Scientist: The target is an Rrf2 family transcriptional regulator from Lachnospiraceae.

Target sequence: MKISTKGRYGLRALVDLAVNVSGQPVPLTAIAARQRMSVNYLEQVFGQLRRGGILQSTKGAGGGYSLSRDPSCITVREILEVLEGPFCITDADRDGREDKISRAVRALLWEEIDRRTACLLEEKTLNDLIKKEADPDNAGKQVHAETDA

Starting minibinder sequence: GMSAEEAKKYYEKQKEEFKILKQDPENVRPVRDHLKEVKEVLDELIAQAKREPPSREMRRVIKNIKRHYKEGKKDLRRLEREKRRREQ

Structure prediction before any mutation:
């Protein structure tokens, strides 16, 4: 149940886009520079998000990517399924040949954790991530050019 | 624990992602993070294999993941050098 490097970097790039879209498409070069990844890699990830119905693209000068839907309507689960493919959140020990203690631990703890995690991923939206990024405690990653006395 | 089929699918996804990542020195950080993740998974699979003798398929996948990691470290060193040259 570990989110891959692709999932993590894809999610970060998507939040970057969502924060910076303001009625205009966002160019990939700007996102790639801020997130420190190649344009080619970002285009692969965003192409996948476009095919999955999360992003739309605009060609030509002034073009780029924008959200296909309101960010409050895009769940975190949906984003991760596009980036990672279908995945099972439940613990892998499903063959039914475990001892009684392991089965009890799985039923009591691991299956409940899986259920709550699945609920969280369906409850949280891209909009929630945008609001968290905009939190004053997170703002100000901008580096000032200089500090003179 | 991971099954042999799950480990094989993991390896194939990592190999495909890495082909794109390794082509540009702007990807040094994601390449480093990718290899860190691969190493963690590899270590887990090796520990699993010591507790329970692995199938032929699992041994093959572990060998493939080991090779991916070793070659990937060479790629990372190359990318780090290329990035330093571009910044000069």
């Amino acid at each position: 149940m570990k989110i891959s490097t692709k999932g993590r970097y894809g999610l970060r790039a998507l939040v970057d886009l969502a924060v910076n879209v303001s009625g205009q498409p966002v160019p990939l070069t700007a996102i790639a520079a801020r997130q420190r990844m190649s344009v080619n890699y970002l285009e692969q990830v965003f192409g996948q998000l476009r095919r999955g119905g999360i992003l739309q693209s605009t060609k030509g000068a002034g073009g780029g990517y924008s959200l296909s839907r309101d960010p409050s309507c895009i769940t975190v689960r949906e984003i991760l399924e596009v980036l990672e493919g279908p995945f099972c959140i439940t613990d892998a020990d499903r063959d039914g040949r475990e001892d009684k203690i392991s089965r009890a631990v799985r039923a009591l703890l691991w299956e409940e954790i899986d259920r709550r995690t699945a609920c969280l991923l369906e409850e949280k939206t891209l909009n929630d991530l945008i609001k968290k990024e905009a939190d004053p405690d997170n703002a100000g990653k901008q580096v000032h050019a200089e500090t003179d006395a | 624990g991971m099954s042999a089929e799950e480990a094989k699918k993991y390896y194939e996804k990592q190999k495909e992602e890495f082909k794109i990542l390794k082509q540009d020195p702007e990807n040094v950080r994601p390449v480093r993070d990718h290899l860190k993740e691969v190493k963690e998974v590899l270590d887990e699979l090796i520990a699993q294999a010591k507790r329970e003798p692995p199938s032929r398929e699992m041994r093959r996948v572990i060998k493939n993941i080991k090779r991916h990691y070793k070659e990937g470290k060479k790629d990372l060193r190359r990318l780090e050098r290329e990035k330093r040259r571009r910044e000069q």

Every verdict on binding, like every structure, comes from computation rather than measurement.

Is the replacement P30E in the binder likely to hurt the interaction?

Colleague: Yes, it is predicted to hurt it badly. P30, in the binder's second helix, rests against the target's Y9. With glutamate there, the complex has no reliable arrangement. A plausible reason is that a charged carboxylate makes a poor partner for the aromatic ring that proline's nonpolar carbons cover. The starting design remains the baseline.

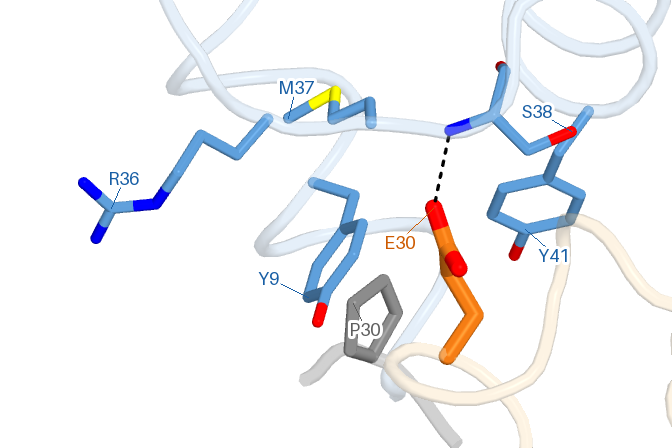
P30E near target Y9, M37 and Y41, with the old side chain in gray, the new one in orange and target residues in blue. The close-ups each come from a single predicted structure, whose polar contacts are dashed; the text follows the consensus of the predictions, so the two can differ.

Scientist: Does the N27R design bind more tightly or more loosely than the baseline?

Colleague: Far more loosely, by prediction. N27 sits in the loop between the binder's first two helices, where it lies against target S38 and hydrogen bonds to its backbone and side chain. Arginine may be too long to reproduce that close fit, though its own contacts are uncertain.

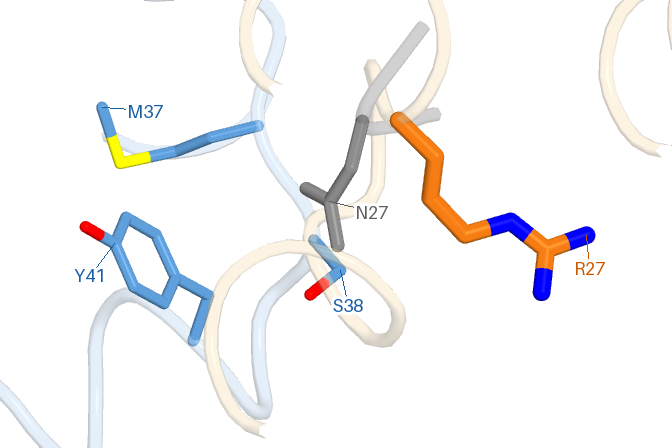
N27R laid onto the baseline pose, near target M37, S38 and Y41.

Scientist: Gain, loss or no change from N27Q?

Colleague: A large predicted loss. Glutamine keeps asparagine's amide and adds just one methylene, yet the binder can no longer be placed with confidence. That suggests the hydrogen bonds to target S38 depend on exactly how far the amide reaches.

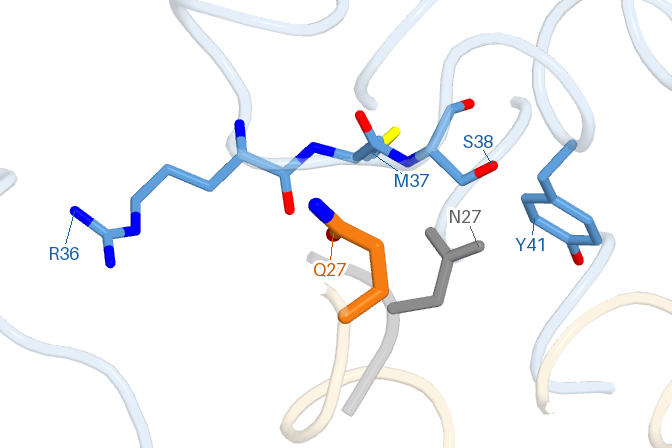
N27Q near target M37, S38 and Y41.

Scientist: Does E37R compromise binding relative to the baseline?

Colleague: Yes, modelled binding suffers severely. E37, on the binder's second helix, touches target S4 and hydrogen bonds to the backbone and side chain of target T5. Arginine exchanges a negative hydrogen bond acceptor for a longer, positive donor, which probably cannot engage T5 in the same way. No dependable complex emerges.

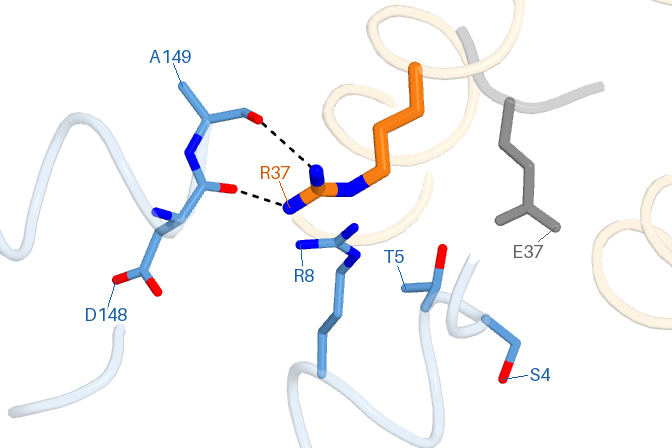
E37R near target S4, T5 and R8.

Scientist: Is N27S likely to harm the interaction?

Colleague: Yes, the expected harm is large. Serine can form hydrogen bonds, but its short hydroxyl may be unable to span the backbone and side chain of target S38 as asparagine does. The binding mode is unclear, and being small and polar seems insufficient here.

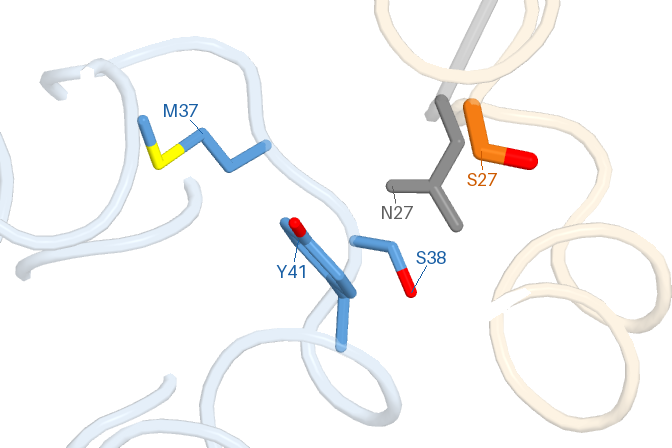
N27S near target M37, S38 and Y41.

Scientist: Is binding tighter or looser with I20E?

Colleague: Much looser in the prediction. I20, on the binder's first helix, nestles against target Y41 and Q44. Glutamate leaves the docking unresolved. I infer that it removes useful hydrophobic surface and puts a charge where shedding water is costly.

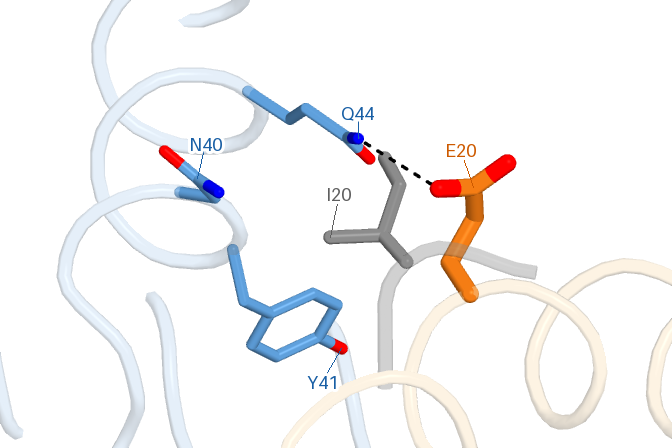
I20E near target N40, Y41 and Q44.

Scientist: Does E17L bring a gain, a loss or no change?

Colleague: A heavy computed loss. E17, also on the binder's first helix, lies against target K6 and Y41 and hydrogen bonds to that tyrosine. Leucine offers bulk, but can neither accept a hydrogen bond nor complement the lysine's charge. That may be why this design finds no convincing position on the target.

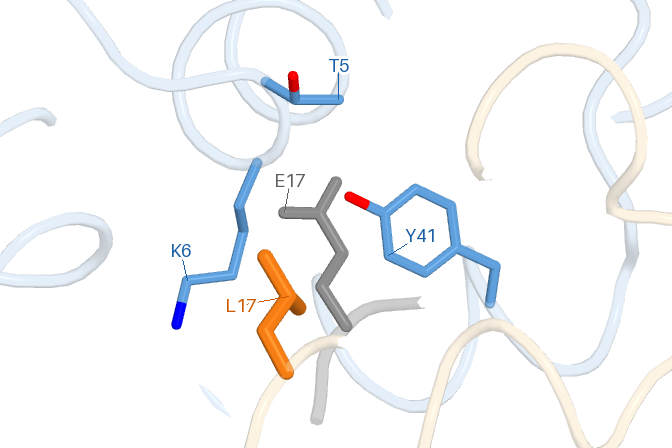
E17L near target T5, K6 and Y41.

Scientist: Does D24H weaken binding compared with the baseline?

Colleague: Yes, predicted binding falls sharply. D24 is in the binder's loop and, like N27, leans on target S38. Histidine brings a larger ring and gives up the negative charge. Either could disturb the loop's fit, and without a trustworthy structure I cannot separate them.

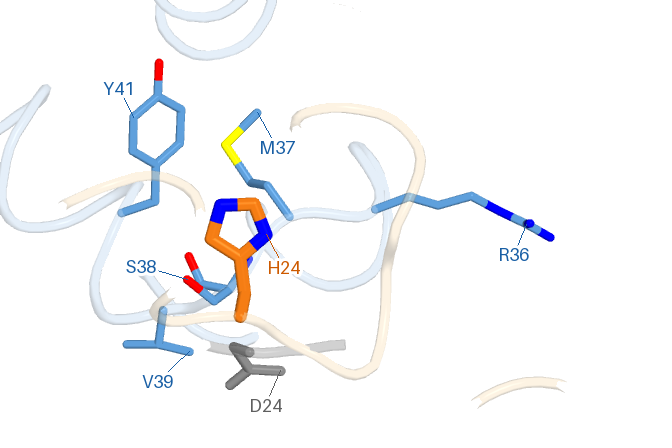
D24H laid onto the baseline pose, near target M37, S38 and V39.

Scientist: Would E26Y hurt the interaction?

Colleague: Yes, it is expected to hurt it greatly. The binder's E26 is another loop residue touching target S38, and where tyrosine would settle is uncertain. The loop may need the charge or lack room for a ring, but the modest original contact does not explain so large a drop.

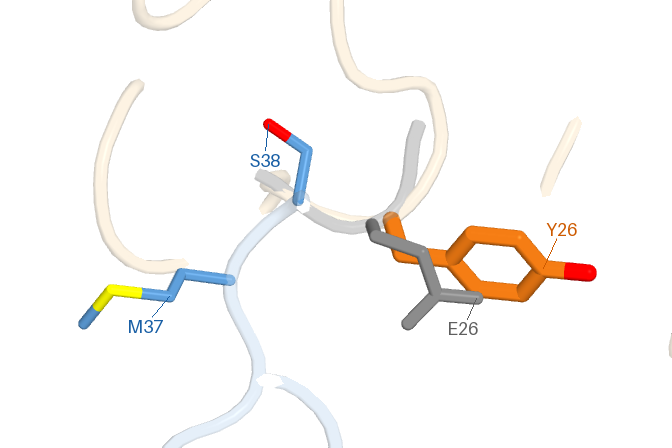
E26Y laid onto the baseline pose, near target M37 and S38.

Scientist: Does E17R hold the target more tightly or more loosely?

Colleague: Far more loosely, as modelled. The glutamate that hydrogen bonds to target Y41 gives way to a long, positive side chain, which would sit beside target K6. Repulsion and the lost hydrogen bond are reasonable suspects, although there is no credible complex to confirm them.

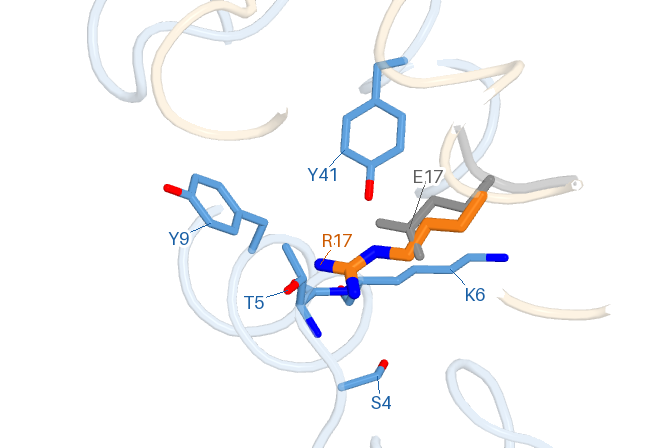
E17R laid onto the baseline pose, near target K6, Y9 and Y41.

Scientist: Gain, loss or no change from E6F?

Colleague: Essentially no predicted change. E6, early in the binder's first helix, only grazes target A92, whereas phenylalanine settles against target D91. The position seems peripheral, and an aromatic ring has little to gain from an aspartate. The baseline keeps E6.

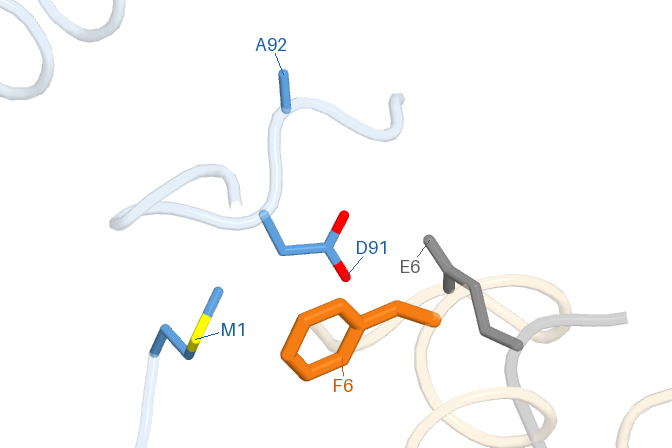
E6F near target M1, D91 and A92.

Scientist: Does E17V compromise binding?

Colleague: Yes, the computed interaction is far worse. Valine is short, branched and nonpolar, with no means of hydrogen bonding to target Y41 or attracting target K6, and the binder's placement becomes doubtful. Together with leucine and arginine, this points to a need for the acidic group.

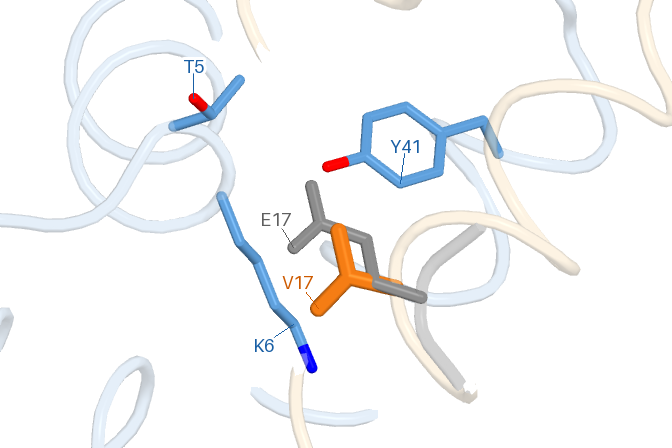
E17V laid onto the baseline pose, near target T5, K6 and Y41.

Scientist: Is D24F likely to damage the interaction?

Colleague: Yes, severe damage is predicted. Aspartate fits against target S38, while the phenylalanine design has no well-defined bound arrangement. Histidine and phenylalanine each add a ring and remove the charge, so this loop position appears to prefer something small, acidic or both.

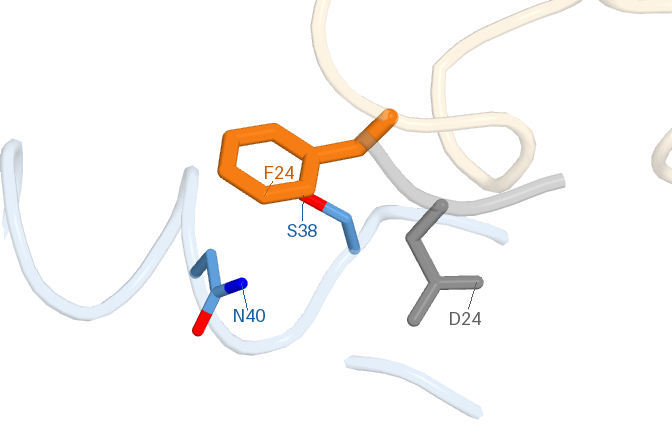
D24F near target S38 and N40.

Scientist: Does the H34L design bind more tightly or more loosely than the baseline?

Colleague: More tightly, according to the prediction. H34, on the binder's second helix, only brushes target T5, whereas leucine packs against it, plausibly because its nonpolar branches suit threonine's methyl group. The neighbouring binder residue D33 also gains a salt bridge to target R8, so part of the benefit may be indirect. H34L is carried forward as the new baseline.

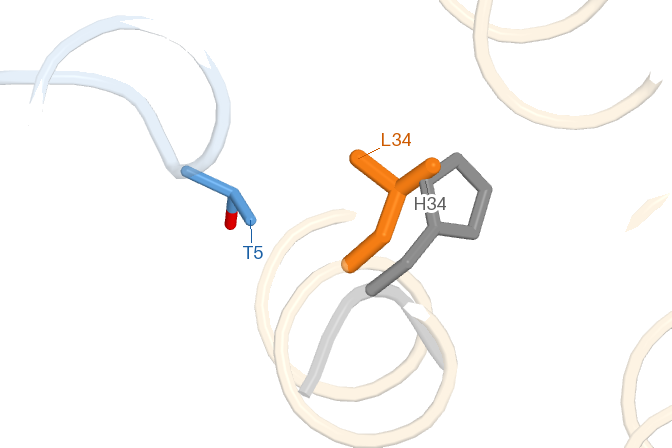
H34L beside target T5.

Scientist: On that baseline, is E6R a gain, a loss or no change?

Colleague: No appreciable change in computed binding. Here the binder's E6 has no consistent contact with the target. Arginine hydrogen bonds to the backbone of target C88 and lies against target D91, forming a salt bridge. The cost of ordering a flexible side chain and displacing water may cancel those gains. The replacement is not kept.

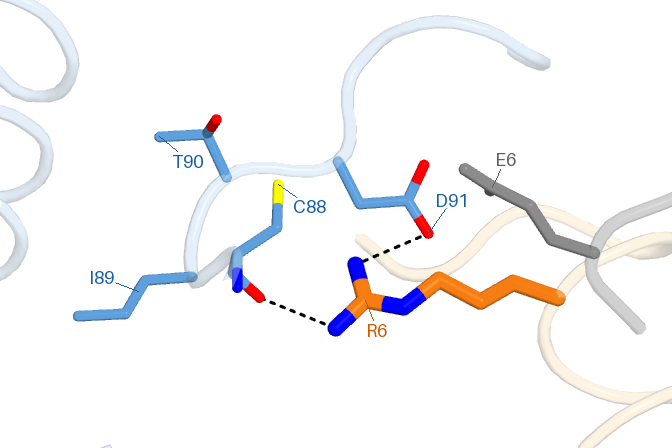
E6R near target C88, I89, T90 and D91.

Scientist: Does R29Q compromise binding relative to the baseline?

Colleague: No, it is predicted to roughly match it. R29, on the binder's second helix, sits near the similarly positive target R12. Glutamine removes that pairing and just skims target Y9, but the binder shifts and its I20 loses contact with target N40. These effects may offset each other, and R29 stays.

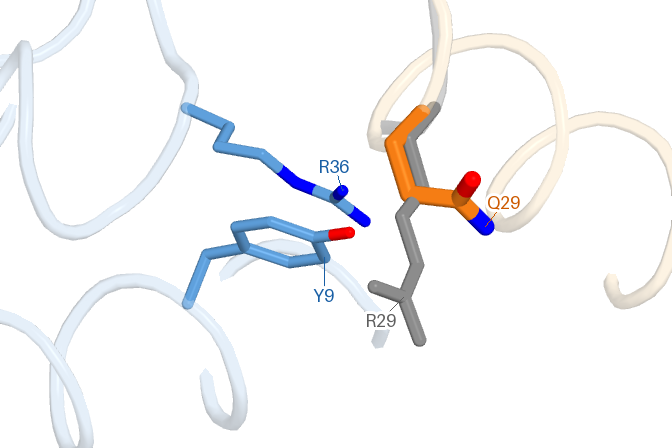
R29Q near target Y9 and R36.

Scientist: Is P30I likely to hurt the interaction?

Colleague: No, it is predicted to help. Proline contacts target Y9, and isoleucine keeps that contact while reaching target M37 and Y41. Given the result with glutamate, this patch appears to reward nonpolar bulk. Elsewhere, the binder's E26 now rests on target M37, while its R29 comes near target R36, a potentially repulsive pairing. P30I joins H34L in the baseline.

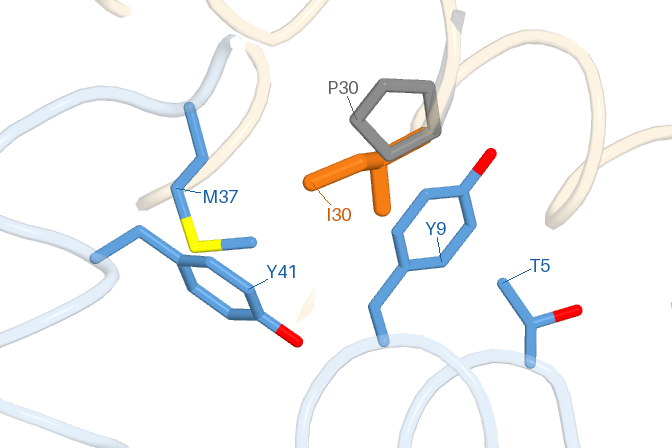
P30I near target Y9, M37 and Y41.

Scientist: Tighter or looser with E17D?

Colleague: Neither; it is expected to bind about as well. In this baseline, E17 packs against target K6 and Y41, with a salt bridge to the lysine and a hydrogen bond to the tyrosine. The shorter aspartate loses Y41, keeps the packing and salt bridge with K6, and hydrogen bonds to target Q44. Since leucine, arginine and valine all fare badly in the starting design, negative charge seems more important than exact length. The baseline retains E17.

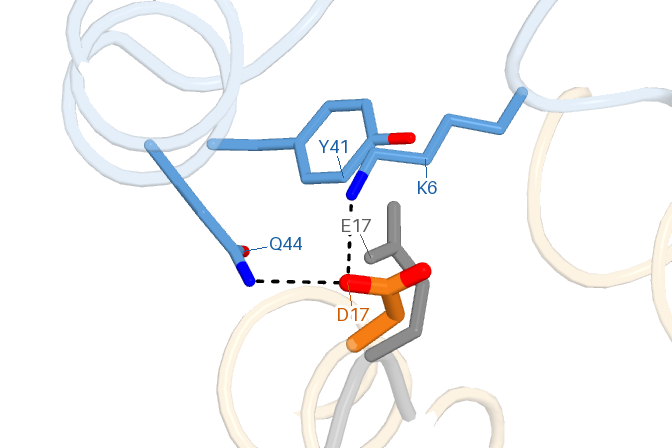
E17D near target K6, Y41 and Q44.

Scientist: Gain, loss or no change from N27V?

Colleague: A large loss in modelled binding. Valine is close to asparagine in size, but its side chain cannot hydrogen bond to target S38, and no reliable docking remains. Even the improved packing along the binder's second helix apparently cannot make up for that.

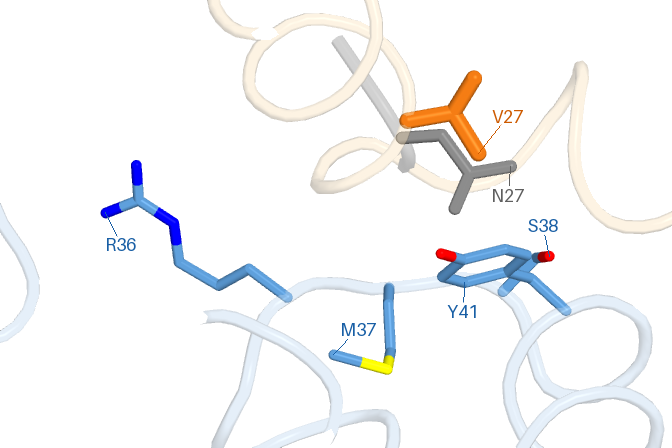
N27V laid onto the baseline pose, near target M37, S38 and Y41.

Scientist: Which design is best overall?

Colleague: The one carrying H34L and P30I. It is predicted to bind far better than the starting design, and its interface is modelled with confidence.

Final sequence: GMSAEEAKKYYEKQKEEFKILKQDPENVRIVRDLLKEVKEVLDELIAQAKREPPSREMRRVIKNIKRHYKEGKKDLRRLEREKRRREQ

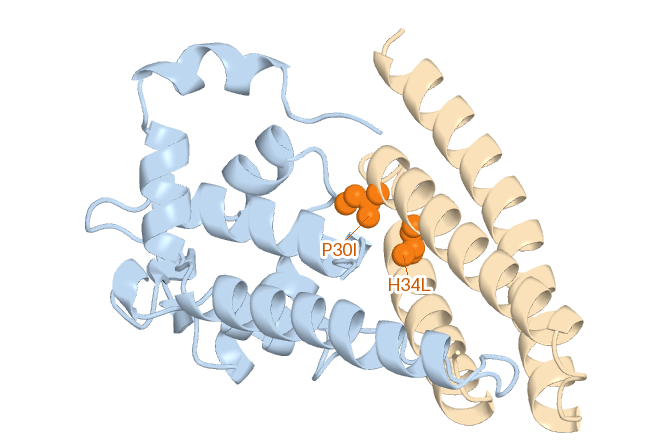
The whole final complex, with the target in pale blue, the binder in pale orange and the side chains changed by P30I and H34L as orange spheres.

Scientist: What does this target want from a binder?

Colleague: The predictions favor aliphatic side chains on the binder's second helix: isoleucine at 30 against target Y9, M37 and Y41, and leucine at 34 against target T5. From the first helix, the binder's I20 and L21 also cover target Y41, although L21 is untested.

Around that patch, they favor specific polar partners. Binder position 27 wants asparagine for target S38, with arginine, glutamine, serine and valine all far worse. Position 17 wants glutamate or aspartate beside target K6, and glutamate at 37 suits the hydrogen bond donors of target T5. The binder's D33 engages target R8 and Y9, though no replacement tests its importance.

The predictions argue against acidic residues at binder positions 20 and 30, arginine at 17 or 37, nonpolar residues at 17, and aromatic rings at loop positions 24 and 26. Adding contacts at position 6 or removing the charge at 29 brings no clear predicted benefit. What they favor is fuller nonpolar packing at 30 and 34, with the loop and the acidic anchors preserved.